Antibody recognition of a ubiquitin-like domain: a mutant-by-mutant account

The site considered here poses a mixed chemical problem. Greasy side chains (F51 and I53 on a strand, L62, L64 and V65 on a helix) lie among basic ones (R52, K54, K61, R69) and acidic ones (E68, E71). A binder must cover the greasy surface while giving each nearby charge a suitable partner. The target is a ubiquitin-like domain-containing protein from the mimosoid clade, and the binder is an antibody Fv. No laboratory measurement supports any verdict below: the structures and the outcomes alike are computed predictions.

Target sequence: MGEDEELALHSRSQSSETYRKQLALSPMDRVPEYPSIIVKVASQDGRKLSFRIKRDTELIKLLLVFCERKEVSYRYMRFLYHGRRIRGKQTPRHLNMKDGDEIDAMTEQGGGAPSSGCCS

Starting design, heavy and light variable domains: VH: EVQLVESGGGVVQPGRSLRLSCAASGFTFSDSYLHWVRQAPGKGPEWVAVISGRGGRTHSADSVKGRFTISRDNSFNTLYLQMNSLGPEDTAVYYCARLPLFFNLVDEEDNKPFWGQGTLVTVSS VL: QSVLTQPPSVSGAPGQRVTISCTGSSSNMGAGSSVHWYQQLPGRAPKLLIFDDDERSSGVPDRFSGSKSGTSASLAITGLQTEDEAYYYCQSEANELMGRVFGGGTKVTVL

A model of the two together, with the target as the first chain:
């Protein structure tokens, strides 16, 4: 087991613990919020990829990596949060996402989703 | 162990072309966004270009856009930088690098940053 | 010219604390961006010290620490040692998708 692999596993576990410790040490633990949340992207086959992402990071960055890993083109996919399509510059904060929330990844039906500025 | 080994640097005259290669090992090459970063003597690093793991997306710095092309061959675990119309301002050590993503993939193990040792490109008359 | 601003140099005696600032804009060092720090010894490639604002890379002593607030980040070195004399660079995102930006570097001198 390499040192980098050990650190990565330790870091993920320690990151969750670190956030809890930071919250407990804050004078008024209700503010600030956690800077990052876990977002899951669920494929139609039921498999999920989990991402630790800052609340203000544009979701398109995460969705492009998901598409790369699934060997699909972003423009032939639709990504839904609570049944609504996620668009270009939206962030977890814009959508009021909570830790552990899921995005549904689905193939486009019926001949494409022409979003000329979002998905090129 | 992760390794990135650059090659193809050398001395060239202004206006000429040069192709850099970066041989990779020790990680899943096709899953990694990879970068070229250059560092002129006595200066800080300057990001040059990025390519997605499957090669479908690329971006280049404005300073090299139209002149430099990043590419990859996942069959040979090799990253490339084609550099055209070279000028003195392109003189630098060129690094192949895996840089941090904008987020952490919780279920993925090979996304830690790593830099090669670099290859020197000198553009002079 | 670098997009991220760092002081060109800082210095300290052995055992002291030094800090290195890194300042950007909301488009390249805002709340959705992470800051990373590299150490570069002469003739070597940059080596990651701190990633994701405050996480130490493997093998990095705990006298190195990072923080980020607003559009500014800081690297702190406590218990300064002679081997800490090097150039230090911050790195964040560029305005373009998947791009990156670097600071101009700070030379740390140990007196």

Binder residues carry the prefix H: or L:, and residues without a prefix belong to the target. Numbering runs sequentially along each chain, not by an antibody scheme.

The first mutant combines H:R54Y in CDR-H2 with L:S34H in CDR-L1. It is predicted to destabilize the complex severely, so the starting design remains the best design so far. H:R54 forms a salt bridge with E71 and a backbone hydrogen bond to E68, while L:S34 only grazes K54. The mutant has no reliable modelled pose to compare. Tyrosine cannot replace arginine's positive charge beside the acids, which may contribute, but the two changes are not separated.

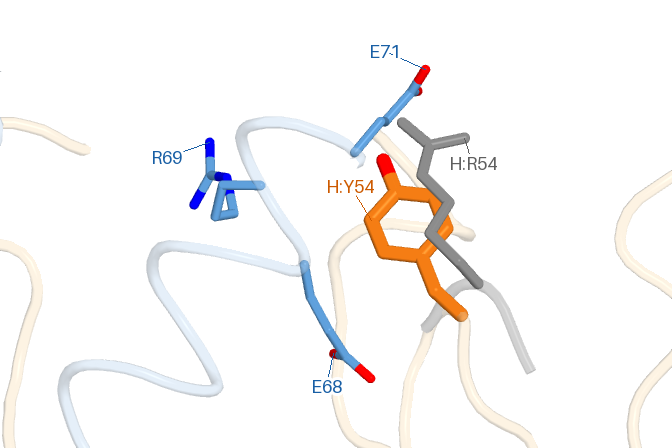
Close-up of H:R54Y, with the old side chain in gray, the new one in orange and target residues E68, R69 and E71 in blue. Throughout, dashed lines are the polar contacts of just the one model drawn; the discussion ignores those that don't recur across predictions.

The next mutant pairs H:Y33V in CDR-H1 with H:L105I in CDR-H3. It is predicted to be neutral, and the best design so far stands. H:Y33 lightly touches L64 and V65, whereas valine lightly touches R69. H:L105 rests on F51, and isoleucine keeps that contact while also reaching R69. The swap of one greasy side chain for another probably preserves the character of this contact.

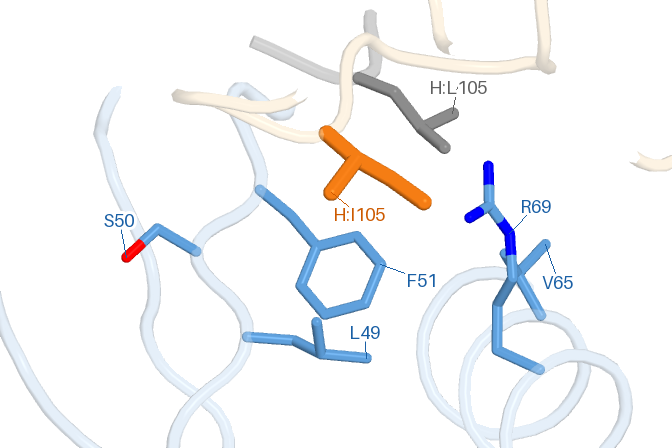
Close-up of H:L105I with target residues L49, S50, F51, V65 and R69.

H:F103E in CDR-H3 is then tried with L:S58L in CDR-L2. The pair is predicted to impair binding plainly, and it is not carried forward. H:F103 sits against F51, I53, K61, L62 and V65, and L:S58 hydrogen-bonds to E3. Neither new side chain can be placed reliably. A charged glutamate is likely a poor substitute for phenylalanine on so greasy a surface, although L:S58L may share the blame.

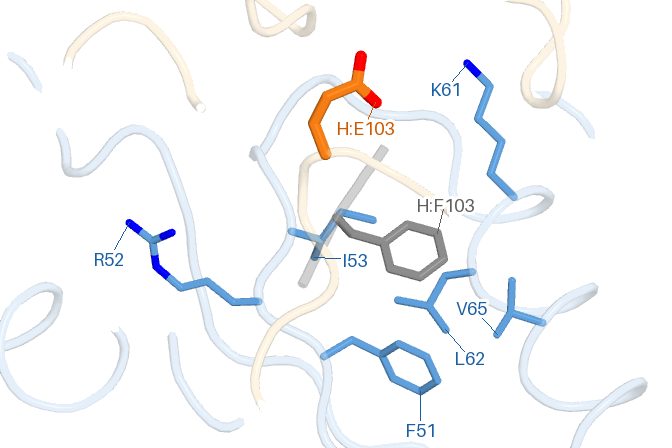
Close-up of H:F103E, with the mutant laid onto the earlier design's pose and target residues F51, R52, I53, K61, L62 and V65 drawn.

Another mutant carries H:R54K in CDR-H2 and H:N111D in CDR-H3. By the model it is about as likely to bind as the best design so far, which is kept. Lysine retains the salt bridge with E71, the backbone hydrogen bond to E68 and the contact with both acids. Preserved positive charge plausibly explains the tolerance. Position H:111 has no steady target contact before or after.

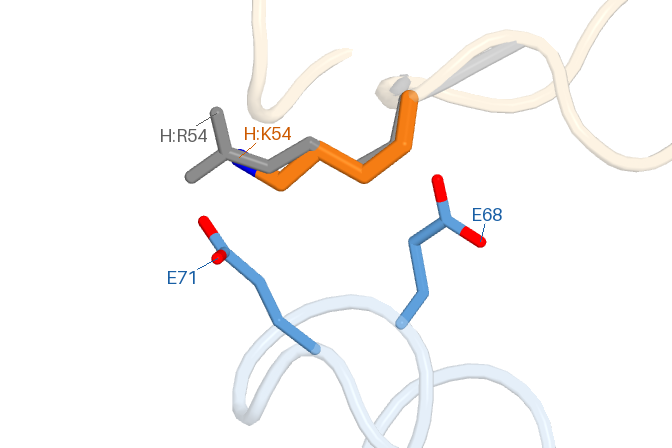
Close-up of H:R54K, with the old binder laid onto the new pose and target residues E68 and E71 drawn.

H:V106I in CDR-H3 comes together with L:A31G in CDR-L1. The mutant is predicted to be tolerated without a clear gain, so neither change is kept. Isoleucine holds the backbone pairing with S50 and the contact with F51, and adds I38. On the light chain, the alanine that rests on D56 becomes a glycine with only slight contact there. The larger greasy side chain evidently fits, but its added contact brings no predicted benefit in this pair.

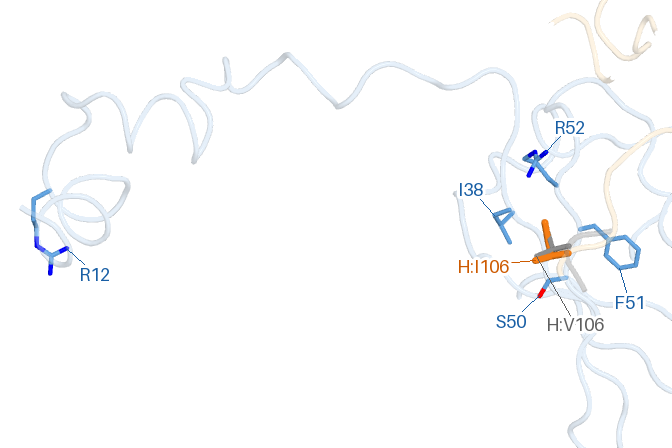
Close-up of H:V106I with target residues R12, I38, S50, F51 and R52.

Two neighbours in CDR-H3 change next, H:N104W and H:L105V. Together they are predicted to be neutral, and the best design so far is unchanged. Tryptophan loses the backbone pairing that H:N104 makes with R52, and H:V106 loses its pairing with S50. Valine at H:105 still covers F51 and adds S50, while H:Y33 gains a hydrogen bond to the backbone of E68. These gains may offset the losses.

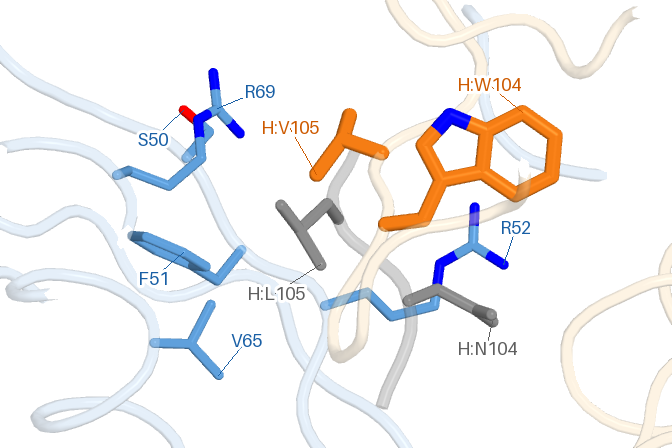
Close-up of H:L105V and H:N104W with target residues S50, F51, R52, V65 and R69.

H:V106L is tested alone. It is predicted to be neutral, and valine stays in the best design so far. Leucine keeps the backbone pairing with S50 and gains contact with I38, but gives up F51. Since both side chains are greasy, a small effect is unsurprising.

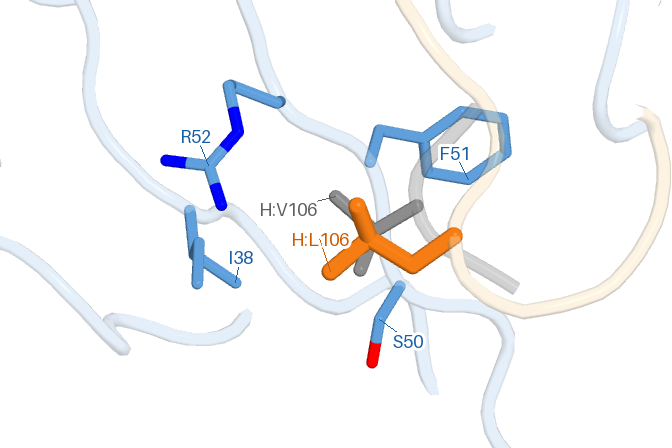
Close-up of H:V106L, with the old binder laid onto the new pose and target residues I38, S50, F51 and R52 drawn.

The light chain takes both changes in the following mutant, L:S33L in CDR-L1 and L:S58Q in CDR-L2. The model expects binding to be about as good as before, and neither is adopted. L:33 keeps its backbone hydrogen bond to K54, a contact that does not need the serine side chain. Glutamine at L:58 loses the bond to E3. The salt bridge between H:R54 and E71 also disappears, while H:Y33 gains a hydrogen bond to the backbone of R69.

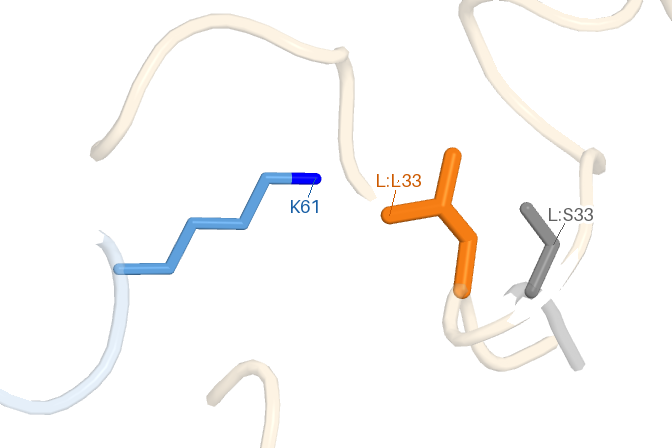
Close-up of L:S33L with target residue K61.

H:R57G in CDR-H2 is combined with H:F103G in CDR-H3. The pair is predicted to be tolerated, with no improvement to carry forward. H:R57 gives up its contact with L64, and glycine at H:103 keeps only slight contact with F51 and R52. H:F102 newly reaches T57, but that modest gain does not clearly explain why so much lost greasy contact costs so little.

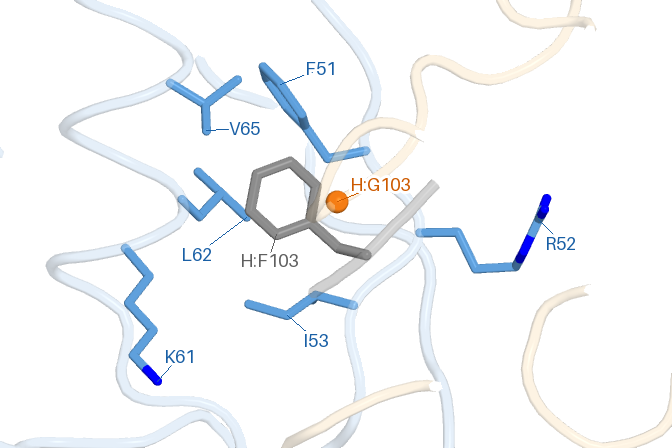
Close-up of H:F103G with target residues F51, R52, I53, K61, L62 and V65.

H:G53E, in CDR-H2, is a single change. It is predicted to be neutral, leaving glycine in place. The original glycine just touches E68, whereas glutamate forms a salt bridge with R69. The opposite charges match, yet nearby E68 is also acidic and may offset the gain.

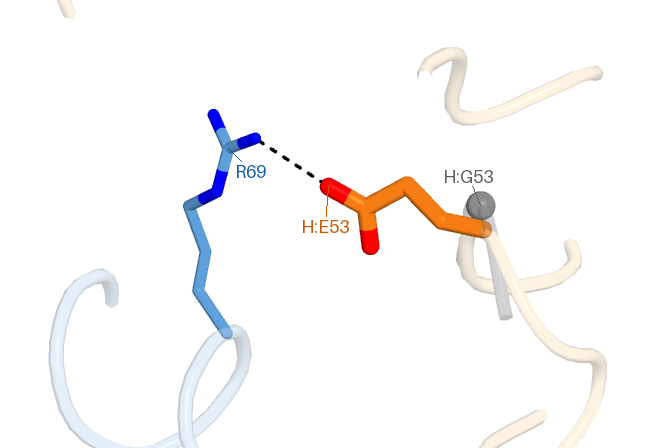
Close-up of H:G53E, with the old binder laid onto the new pose and target residue R69 drawn.

The same position takes a tyrosine in H:G53Y, joined by H:D31E in CDR-H1. This mutant is predicted to improve binding plainly and becomes the best design so far. The tyrosine rests on V65, E68 and R69 and hydrogen-bonds to R69, where glycine has almost no contact. Glutamate at H:31 keeps the salt bridge with R69 but loses the backbone hydrogen bond. The broad, polar-tipped aromatic ring probably suits this mixed surface, though the pair leaves the credit shared.

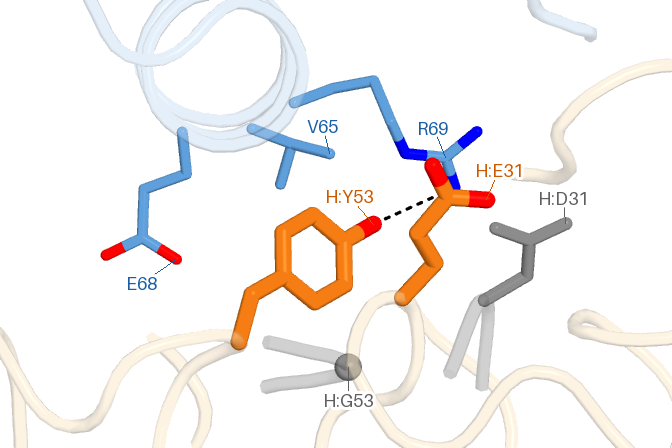
Close-up of H:G53Y and H:D31E with target residues V65, E68 and R69.

On that background, H:S52G in CDR-H2 is paired with H:L105I in CDR-H3. The result is predicted to be advantageous, and both changes are carried forward. Serine's hydrogen bond to E68 is reduced to slight contact by glycine, while isoleucine covers F51 much as leucine does. The contacts do not account for the gain.

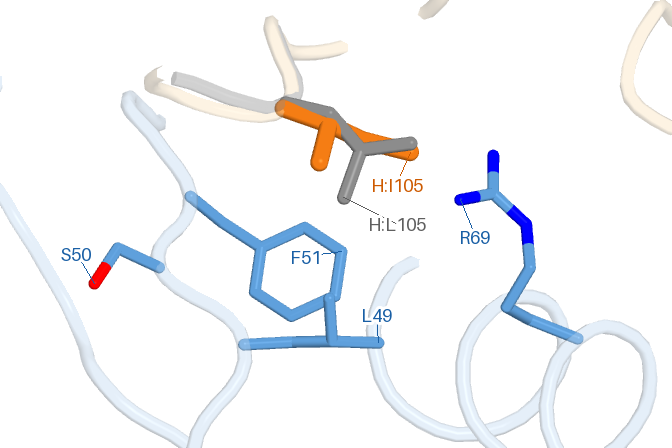
Close-up of H:L105I with target residues L49, S50, F51 and R69.

H:N104T in CDR-H3 and L:M98L in CDR-L3 are introduced together. The mutant is more likely to bind, by the model, and replaces the best design so far. Threonine retains the backbone pairing with R52. L:M98 only skims K61 and V65, and leucine has no steady contact. H:R57 gains contact with E68, a plausible pairing of opposite charges, but neither change can be credited alone.

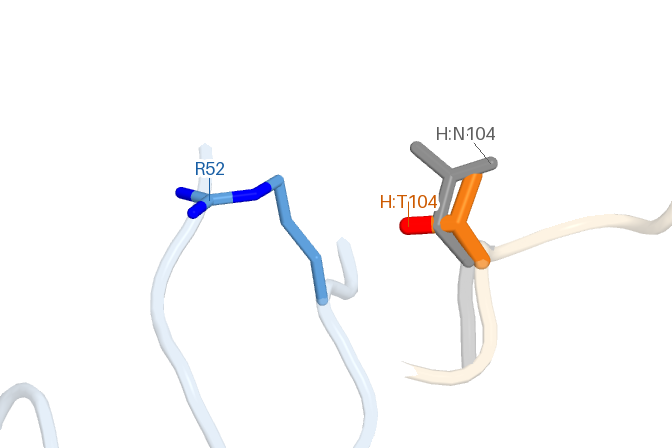
Close-up of H:N104T with target residue R52.

A further mutant brings H:G56W in CDR-H2 and L:L97R in CDR-L3. It is predicted to be neutral and is set aside. Tryptophan makes only slight contact with E68, V72 and S73. Arginine abandons the contact that L:L97 makes with K61 and L64, perhaps because its charge is like that of K61. The salt bridge from H:E31 to R69 is lost as well, so the unchanged outcome is not fully explained.

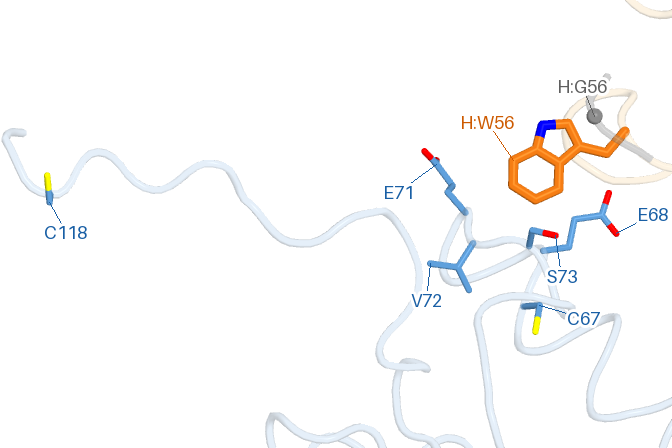
Close-up of H:G56W with target residues C67, E68, E71, V72, S73 and C118.

H:G52Y in CDR-H2 accompanies H:F103G in CDR-H3. The combination is predicted to be deleterious, and the best design so far is retained. Tyrosine gains a hydrogen bond to E68 and rests on it. Glycine at H:103 pairs with R52 through its backbone but loses the greasy contacts of phenylalanine. That loss may matter here, yet the pose also differs and the changes are not isolated.

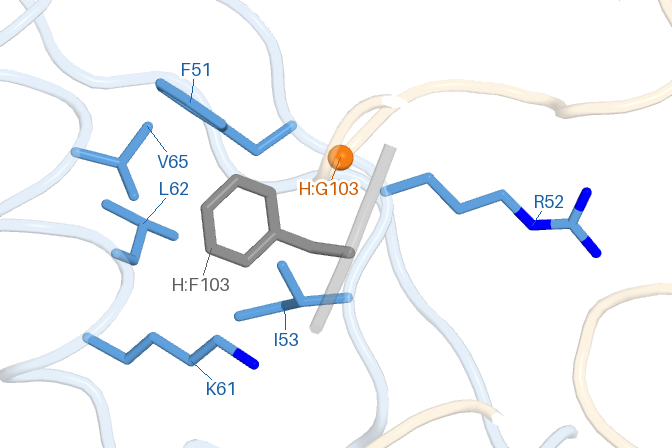
Close-up of H:F103G with target residues F51, R52, I53, K61, L62 and V65.

L:R100V, in CDR-L3, is made alone. It is predicted to stabilize the complex plainly, and valine enters the best design so far. Neither side chain has steady target contact, so any benefit must be indirect. H:F102 gains contact with I53, L62 and V65, whereas H:Y53 loses V65 and its hydrogen bond to R69, and H:F103 loses I53. More greasy contact through H:F102 may help.

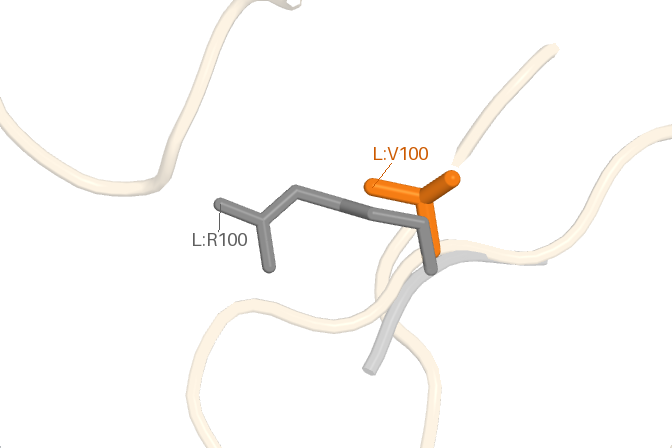
Close-up of L:R100V, with the old binder laid onto the new pose and no target residue close enough to be drawn.

H:K112D, in CDR-H3, is also a single change. It is predicted to be neutral, so lysine remains. Neither residue makes steady contact with the target, which fits the absence of a clear effect despite the reversed charge.

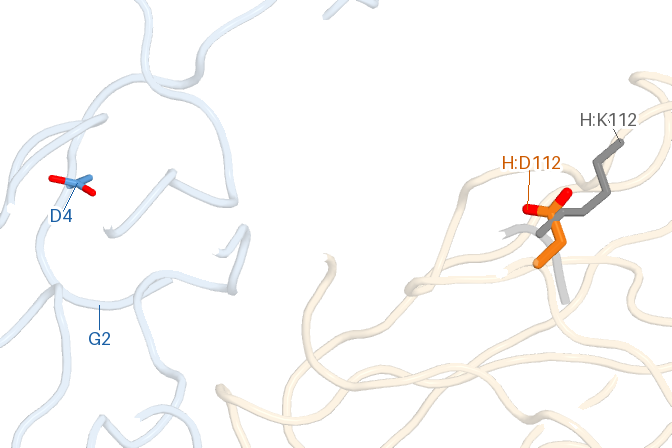
Close-up of H:K112D with target residues G2 and D4.

The overall best is therefore the mutant completed by L:R100V, which also carries H:D31E, H:S52G, H:G53Y, H:N104T, H:L105I and L:M98L. It is predicted to improve binding greatly over the starting design.

Final design, heavy and light variable domains: VH: EVQLVESGGGVVQPGRSLRLSCAASGFTFSESYLHWVRQAPGKGPEWVAVIGYRGGRTHSADSVKGRFTISRDNSFNTLYLQMNSLGPEDTAVYYCARLPLFFTIVDEEDNKPFWGQGTLVTVSS VL: QSVLTQPPSVSGAPGQRVTISCTGSSSNMGAGSSVHWYQQLPGRAPKLLIFDDDERSSGVPDRFSGSKSGTSASLAITGLQTEDEAYYYCQSEANELLGVVFGGGTKVTVL

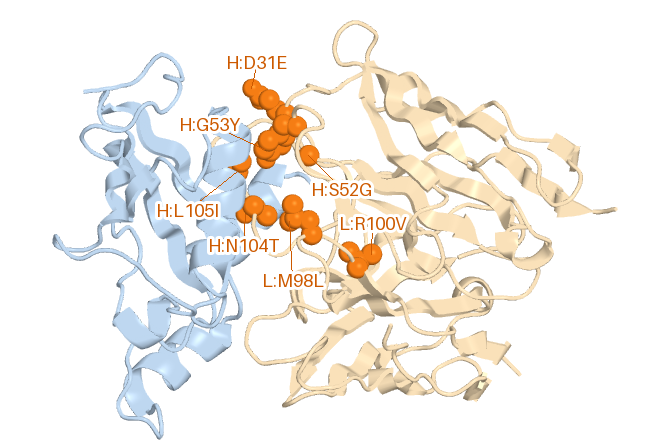
The whole final complex, with the target in pale blue, the binder in pale orange and the side chains that differ from the start as orange spheres.

Taken together, the predictions favor a binder that matches this target's charges around a greasy centre. At H:31, an acid faces R69. At H:53, tyrosine spans E68 and R69 and is the more promising choice, although its gain came with H:D31E; glutamate there is merely neutral. At H:54, a basic side chain suits E71: lysine is tolerated, while tyrosine appears only in a severely impaired pair.

H:102 and H:103 supply aromatic cover for F51, I53, L62 and V65. An acid at H:103 is best avoided, and glycine is a risk, neutral in one pair and damaging in another. H:105 and H:106 accept several greasy side chains against the strand. At H:104, threonine keeps the backbone pairing with R52, though the tolerated tryptophan pair shows that this pairing is not strictly required. On the light chain, L:D53 and L:E93 offer acids to K54 and K61, and L:L97 covers L64; these remain modelled contacts rather than tested requirements, since arginine at L:97 is tolerated in its pair. Finally, valine is favored over arginine at L:100 even without direct contact, a reminder that contacts alone do not explain every prediction.